# Reading an interface: a minibinder against TvoK

The target is the RCK N-terminal domain of TvoK, a calcium-gated potassium channel from Thermoplasma volcanium.

Target sequence: KNHTIICNWNAYTRNIIEGNRDEEAAPIVILSENTDNSEKYQNVFFVKGDCTSEDDLKNAAIEDAARVVIMSDIENNAIPEDLLDAKTLLSIFTVRKLNNAVEIIAEVRDEKNKKHAVSAGATEVLS

Starting minibinder, 75 residues: MRIVRPDGDDEPTEYVRALEAKLAELFGDDVDKITIYLDDDENLVGVDLDPNAGITKEELANGILIFMKEWDAAN

Structure prediction before any mutation:
Amino acid sequence: KNHTIICNWNAYTRNIIEGNRDEEAAPIVILSENTDNSEKYQNVFFVKGDCTSEDDLKNAAIEDAARVVIMSDIENNAIPEDLLDAKTLLSIFTVRKLNNAVEIIAEVRDEKNKKHAVSAGATEVLS
Amino acid sequence: MRIVRPDGDDEPTEYVRALEAKLAELFGDDVDKITIYLDDDENLVGVDLDPNAGITKEELANGILIFMKEWDAAN
């Protein structure tokens, strides 16, 4: 499978997909509660769900993934802005519980949280 | 709070004891419904929450983040 799972569909995720897709790129699975997407992208699959859910990650085939990219869930109105990094941390914990070898790239909103994301299991952290 | 680690029933470190104390302060009796996972180096690598707990996983994660920030400031 060797696919990439991207957690949380947002404007930044959209720009990455549109800017960097080629026909031979590895499959991407978007795991997000926001799946309202009027455009189809080649070799990109949307799964409704959340990366803090073990079942949803299993539906995205986390055990066979080459990489997980955890984007900040900034477009989710149900989560206060000051809790966004906590959700990212929880997503990292959940992914690492299910696949202790996968590469995890995580985005944090507050630079002070970068080291905590690394401690949780992230391979690389972006702010 | 339940602690899961590779080599079983080692005594908790000061870090882990402080973590449990902070979570008990924040969440009261729900602390007994929290499971943490440690690796061989005693790094926190996972958490679980009993489905019947009175807090959400997001609230638990925020409490852990608060503890981590306080621990770094004190040490």

The site on the target is largely helical. Leu83, Ala86, Leu89, Leu90 and Phe93 form a nonpolar surface, flanked by Glu54, Lys87, Lys97 and a polar group of Lys112, Asn113, Lys115 and His116. The binder meets it with helix 3, two strands and a loop.

All structures and binding outcomes here are computed predictions, with no experimental measurements behind them. Each mutant is made from, and compared with, the best design so far, called the incumbent.

## D48W

Problem: Binder Asp48, on strand 3, forms a salt bridge with target Lys97 but lies near the like charge of target Glu54. Is D48W likely to be harmful to binding?

Solution: Yes, it is predicted to be harmful, and the starting design stays. The mutant cannot be placed reliably on the target, so its contacts are unknown. A bulky indole may fit poorly at this charged spot.

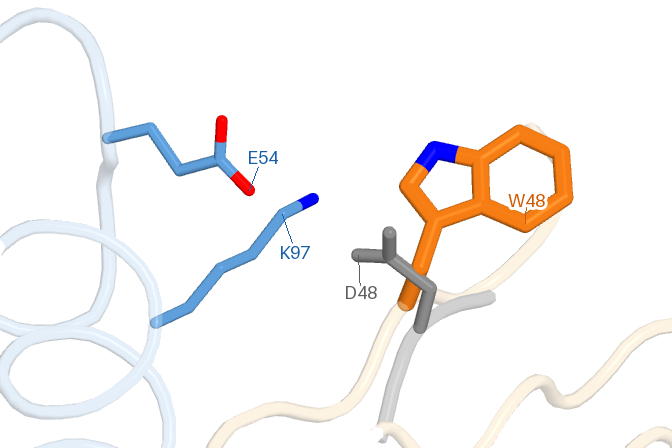
D48W beside target Glu54 and Lys97, with the old side chain gray, the new one orange and target residues blue. The close-ups each come from a single predicted structure, whose polar contacts are dashed; the discussion ignores those that don't recur across predictions.

## L44I

Problem: Binder Leu44, in a loop, rests against target Phe93. How does L44I change affinity for the target?

Solution: It raises predicted affinity, and this mutant becomes the incumbent. Ile44 touches the same ring, so the contacts do not explain the gain. Branching nearer the backbone may improve the fit.

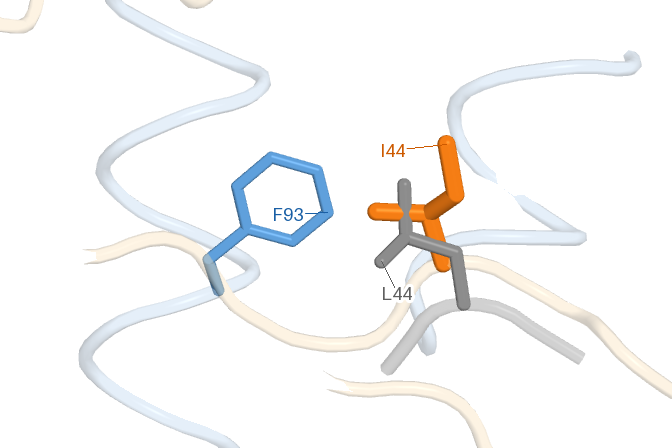
L44I with target Phe93.

## E58Y

Problem: Binder Glu58, on helix 3, only grazes target Ile79, Ala86, Lys87 and Leu90. Imagine a binder that differs from the incumbent only by E58Y. How would its affinity compare?

Solution: Predicted affinity is comparable, so Glu58 stays. Tyrosine lies against target Ile79, Lys87 and Leu90, but the added packing may only offset the loss of a negative charge near the lysine.

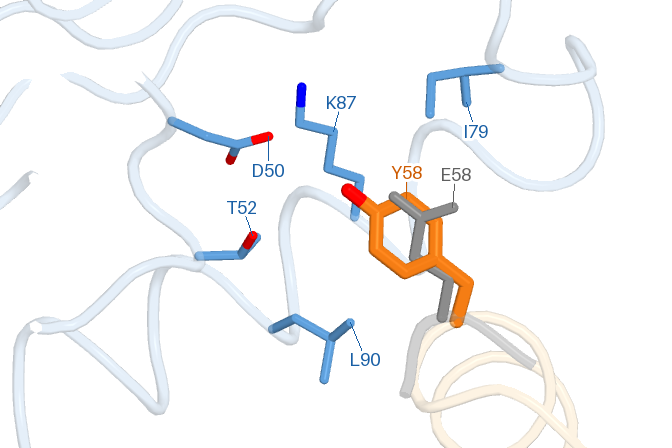
E58Y with target Ile79, Lys87 and Leu90.

## K69D

Problem: Binder Lys69, on helix 3, hydrogen-bonds to target Asn113 in the starting model and pairs with target Asp110 in the incumbent. Assume K69D is introduced. Is binding predicted to drop?

Solution: No, it is predicted to rise, and K69D is carried forward. Asp69 lies against target Lys112, forms a salt bridge with it and hydrogen-bonds to target His116. With target Lys115 also nearby, this patch probably suits a negative charge better than a positive one.

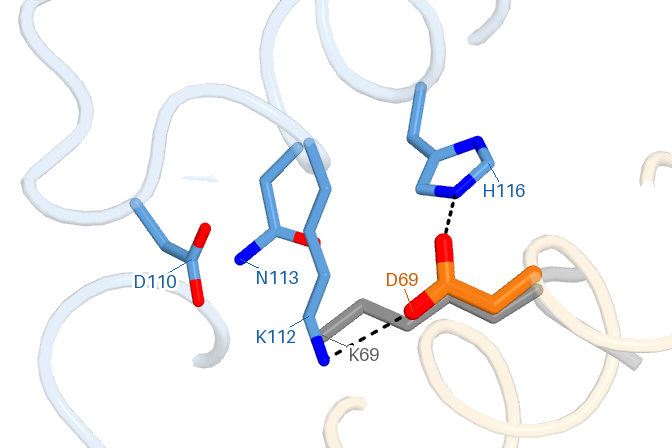
K69D among target Asp110, Lys112, Asn113 and His116.

## V45N

Problem: Binder Val45, on strand 3, makes only glancing contact with target Phe93, Ser119 and Ala120. Does V45N disrupt association with the target?

Solution: Yes, modelled association weakens, and Val45 stays. Asparagine brushes only Phe93. Valine favours strands and tolerates burial better than an amide, so the cost may lie partly in the binder's own structure.

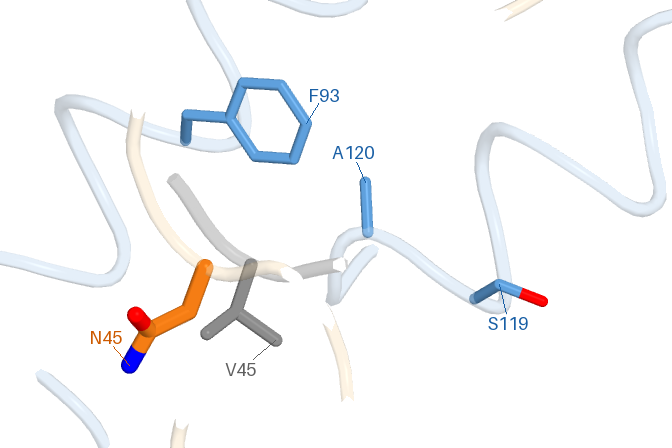
V45N with target Phe93, Ser119 and Ala120.

## D69Q

Problem: Binder Asp69 has a salt bridge to target Lys112 and a hydrogen bond to target His116. Does D69Q favour binding or disfavour it?

Solution: It is predicted to disfavour binding, so Asp69 remains. Glutamine trades those partners for a hydrogen bond to target Asn113, and binder Ala61 loses contact with target Leu90. The missing negative charge is the likely cause.

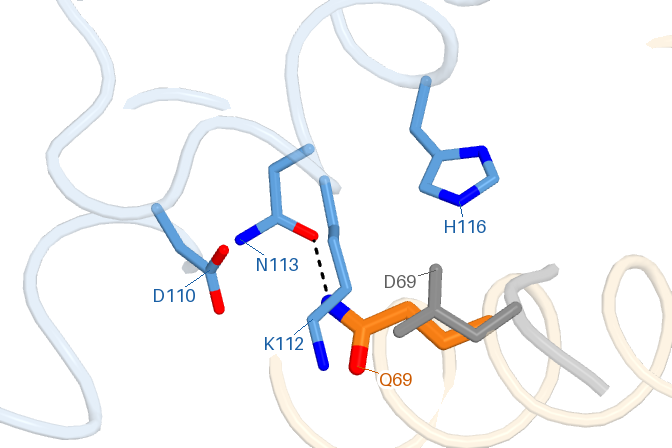
D69Q among target Asp110, Lys112, Asn113 and His116.

## V31G/D69E

Problem: Binder Val31, on helix 2, has no lasting contact with the target, while binder Asp69 engages target Lys112 and His116. Is V31G/D69E likely to be harmful to binding?

Solution: No, the pair is predicted to be neutral, and the incumbent stands. Gly31 makes no steady contact either, and Glu69 keeps the His116 hydrogen bond without the salt bridge. Negative charge may matter more than that particular pairing, although the two replacements are not tested separately.

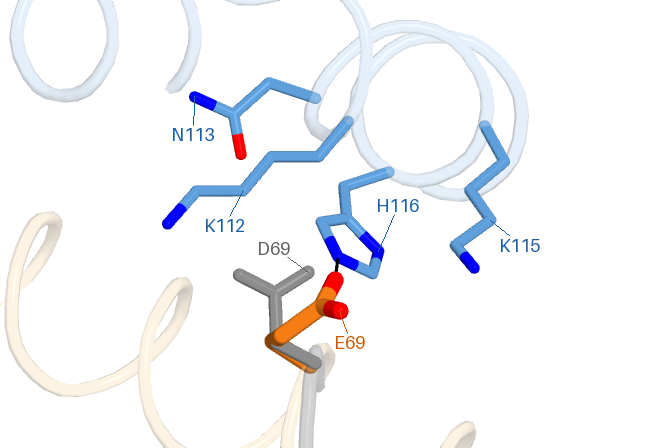
D69E with target Lys112, Asn113, Lys115 and His116.

## D72Y

Problem: Binder Asp72, late in helix 3, lies against target Lys115 and forms a salt bridge with it. How does D72Y change affinity?

Solution: It lowers predicted affinity, and Asp72 is kept. Tyrosine still touches the lysine, but that contact apparently cannot replace the attraction between opposite charges.

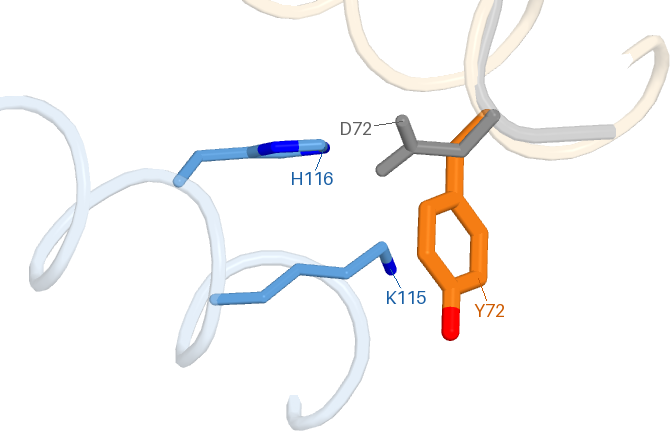
D72Y beside target Lys115 and His116.

## E58Y with Asp69 in place

Problem: In the present incumbent, binder Glu58 rests on target Leu90. Imagine E58Y as the only change to this background. How would affinity compare?

Solution: Computed affinity is roughly unchanged, and the replacement is set aside. Tyrosine again reaches target Ile79, Lys87 and Leu90. Touching more of the target does not by itself make a better design.

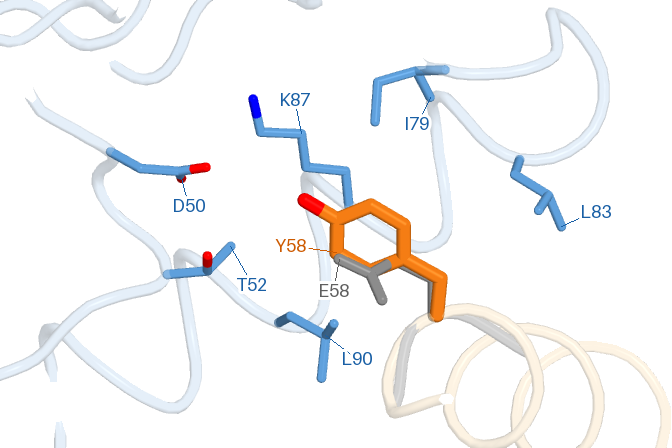
E58Y with target Ile79, Leu83, Lys87 and Leu90.

## N62V/L65T

Problem: On binder helix 3, Asn62 touches target Leu83, and Leu65 nestles among target Asp85, Ala86, Leu89, Asn113 and His116. Assume N62V/L65T is introduced. Is binding predicted to drop?

Solution: Yes, it is predicted to drop sharply, and the incumbent stays. No dependable bound arrangement emerges. Threonine probably underfills the leucine's space, and both new residues branch at the beta carbon, which helices tolerate poorly. Neither replacement can be blamed alone.

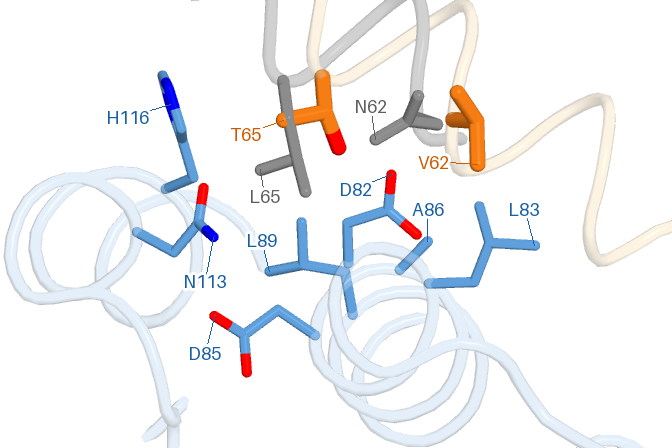
N62V/L65T with target Leu83, Asp85, Ala86, Leu89, Asn113 and His116.

## E58L/M68L

Problem: On binder helix 3, Glu58 contacts target Leu90 and Met68 lies against target His116. Does E58L/M68L disrupt association?

Solution: No, predicted association is promoted, and both replacements join the incumbent. Leu58 settles against target Leu83, Ala86 and Lys87, while Leu68 keeps the His116 contact. Binder Asp48 regains its salt bridge with target Lys97, and binder Ala61 loses touch with target Leu90.

Leucine at 58 may suit the nonpolar surface around Leu83 and Ala86, where tyrosine does not pack. The gain nevertheless belongs to the pair, since neither replacement is tried alone.

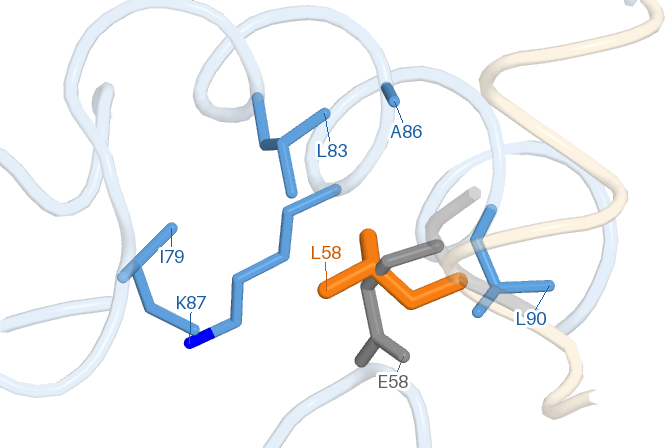
E58L among target Ile79, Leu83, Ala86, Lys87 and Leu90.

## K57M/D72E

Problem: On binder helix 3, Lys57 leans on target Leu90 and Asp72 pairs with target Lys115. Does K57M/D72E favour binding or disfavour it?

Solution: Neither, according to the prediction, so the incumbent holds. Met57 still meets Leu90, and Glu72 lies along Lys115 with the salt bridge intact. Binder Ile64 gains contact with target Leu89, while binder Asp48 loses its bridge to target Lys97. Each replacement seems to preserve its predecessor's role.

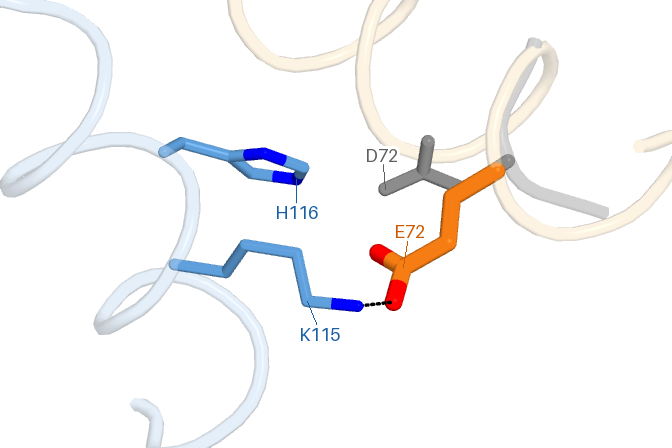
D72E beside target Lys115 and His116.

## A61V

Problem: Binder Ala61, on helix 3, sits against target Ala86. Is A61V likely to be harmful to binding?

Solution: No, it is predicted to be neutral, and Ala61 stays. Valine adds target Leu89, Leu90 and Phe93 to the Ala86 contact, but the bridge from binder Asp48 to target Lys97 disappears. That loss, or valine's poorer fit to a helix, may cancel the extra packing.

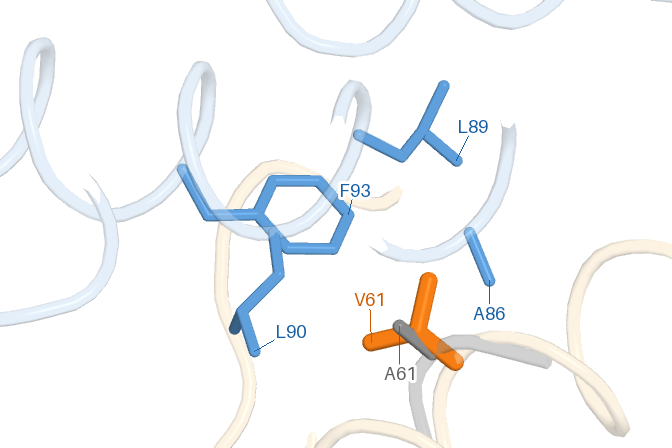
A61V with target Ala86, Leu89, Leu90 and Phe93.

## I64L

Problem: Binder Ile64, on helix 3, just skims target Leu89 and Phe93. How does I64L change affinity?

Solution: It leaves predicted affinity about the same, and Ile64 remains. Leucine makes firmer contact with Phe93, but the two isomers probably bury a similar amount of nonpolar surface.

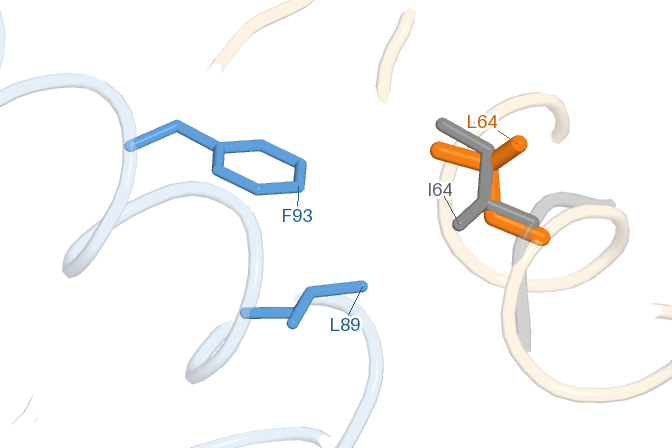
I64L beside target Leu89 and Phe93.

## N62G/L68G

Problem: Binder Asn62 rests on target Leu83, and binder Leu68 on target His116. Imagine a binder that differs from the incumbent only by N62G/L68G. How would its affinity compare?

Solution: Predicted affinity is far lower, and the mutant is dropped. Its position on the target is uncertain. Glycine removes both side chains and probably loosens helix 3, though the share of each replacement is unknown.

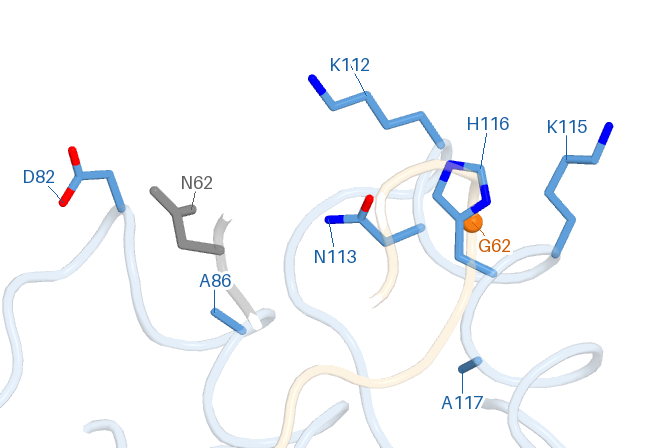
N62G, with the mutant laid onto the earlier design's pose, shown with target residues including Asp82, Ala86, Asn113 and His116.

## G46I

Problem: Binder Gly46, on strand 3, scarcely meets target Phe93. Assume G46I is introduced. Is binding predicted to drop?

Solution: Yes, it is predicted to drop, so Gly46 stays. Isoleucine reaches target Lys97, while binder Leu65 loses contact with target Asn113. The added bulk may nudge the binder out of its earlier fit.

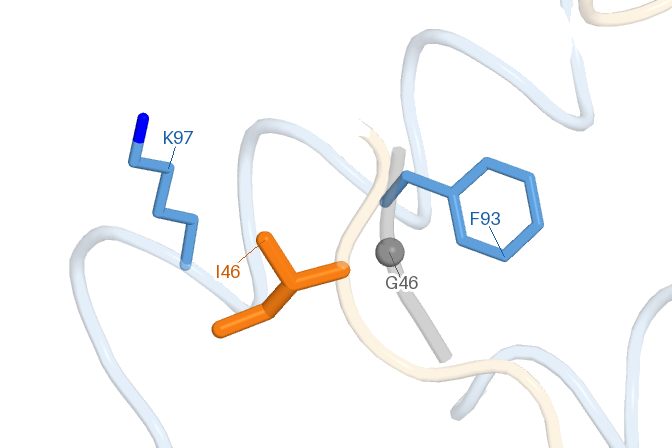
G46I with target Phe93 and Lys97.

## L44I/E58L/M68L/K69D

The best design overall carries these four replacements. It is predicted to bind far better than the start, and its interface is modelled with confidence.

Final sequence: MRIVRPDGDDEPTEYVRALEAKLAELFGDDVDKITIYLDDDENIVGVDLDPNAGITKLELANGILIFLDEWDAAN

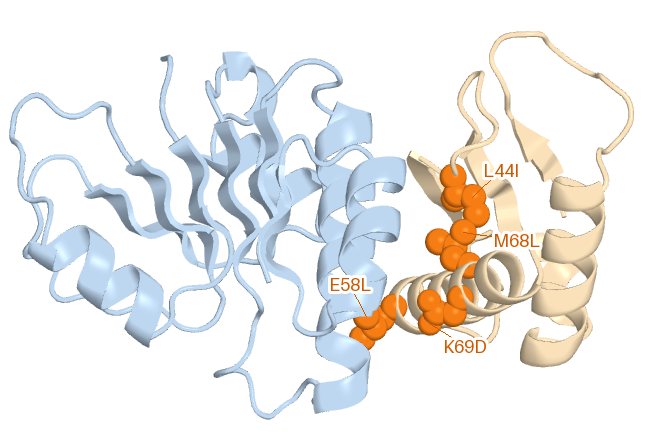
The whole final complex, with the target pale blue, the binder pale orange and the side chains that differ from the start as orange spheres.

## What this target wants from a binder

The predictions favour a helix with a mostly aliphatic face. Binder Leu65 sits at its centre, reaching from target Ala86 and Leu89 to His116. Binder Lys57, Leu58, Ala61 and Asn62 cover the target surface from Leu83 to Leu90, and binder Leu68 meets target His116. Leucines at 58 and 68 are favoured as a pair, and isoleucine is preferred to leucine at loop position 44, against target Phe93.

Around that core, the predictions favour acidic side chains facing the target's lysines: binder position 69 near Lys112, 72 near Lys115 and 48 near Lys97. Glutamate appears acceptable at 69 and 72, though it is tried only in double mutants. The salt bridge from position 48 can lapse without a net predicted cost.

On the binder, the predictions argue against lysine or glutamine at 69, tyrosine at 72, tryptophan at 48, asparagine at 45 and isoleucine at 46. Extra contact from Tyr58, Val61 or Leu64 brings no clear gain. The largest predicted losses come with paired replacements in the helix face, at 62 with 65 or 68, so that face is best kept well filled and free of changes that weaken the helix.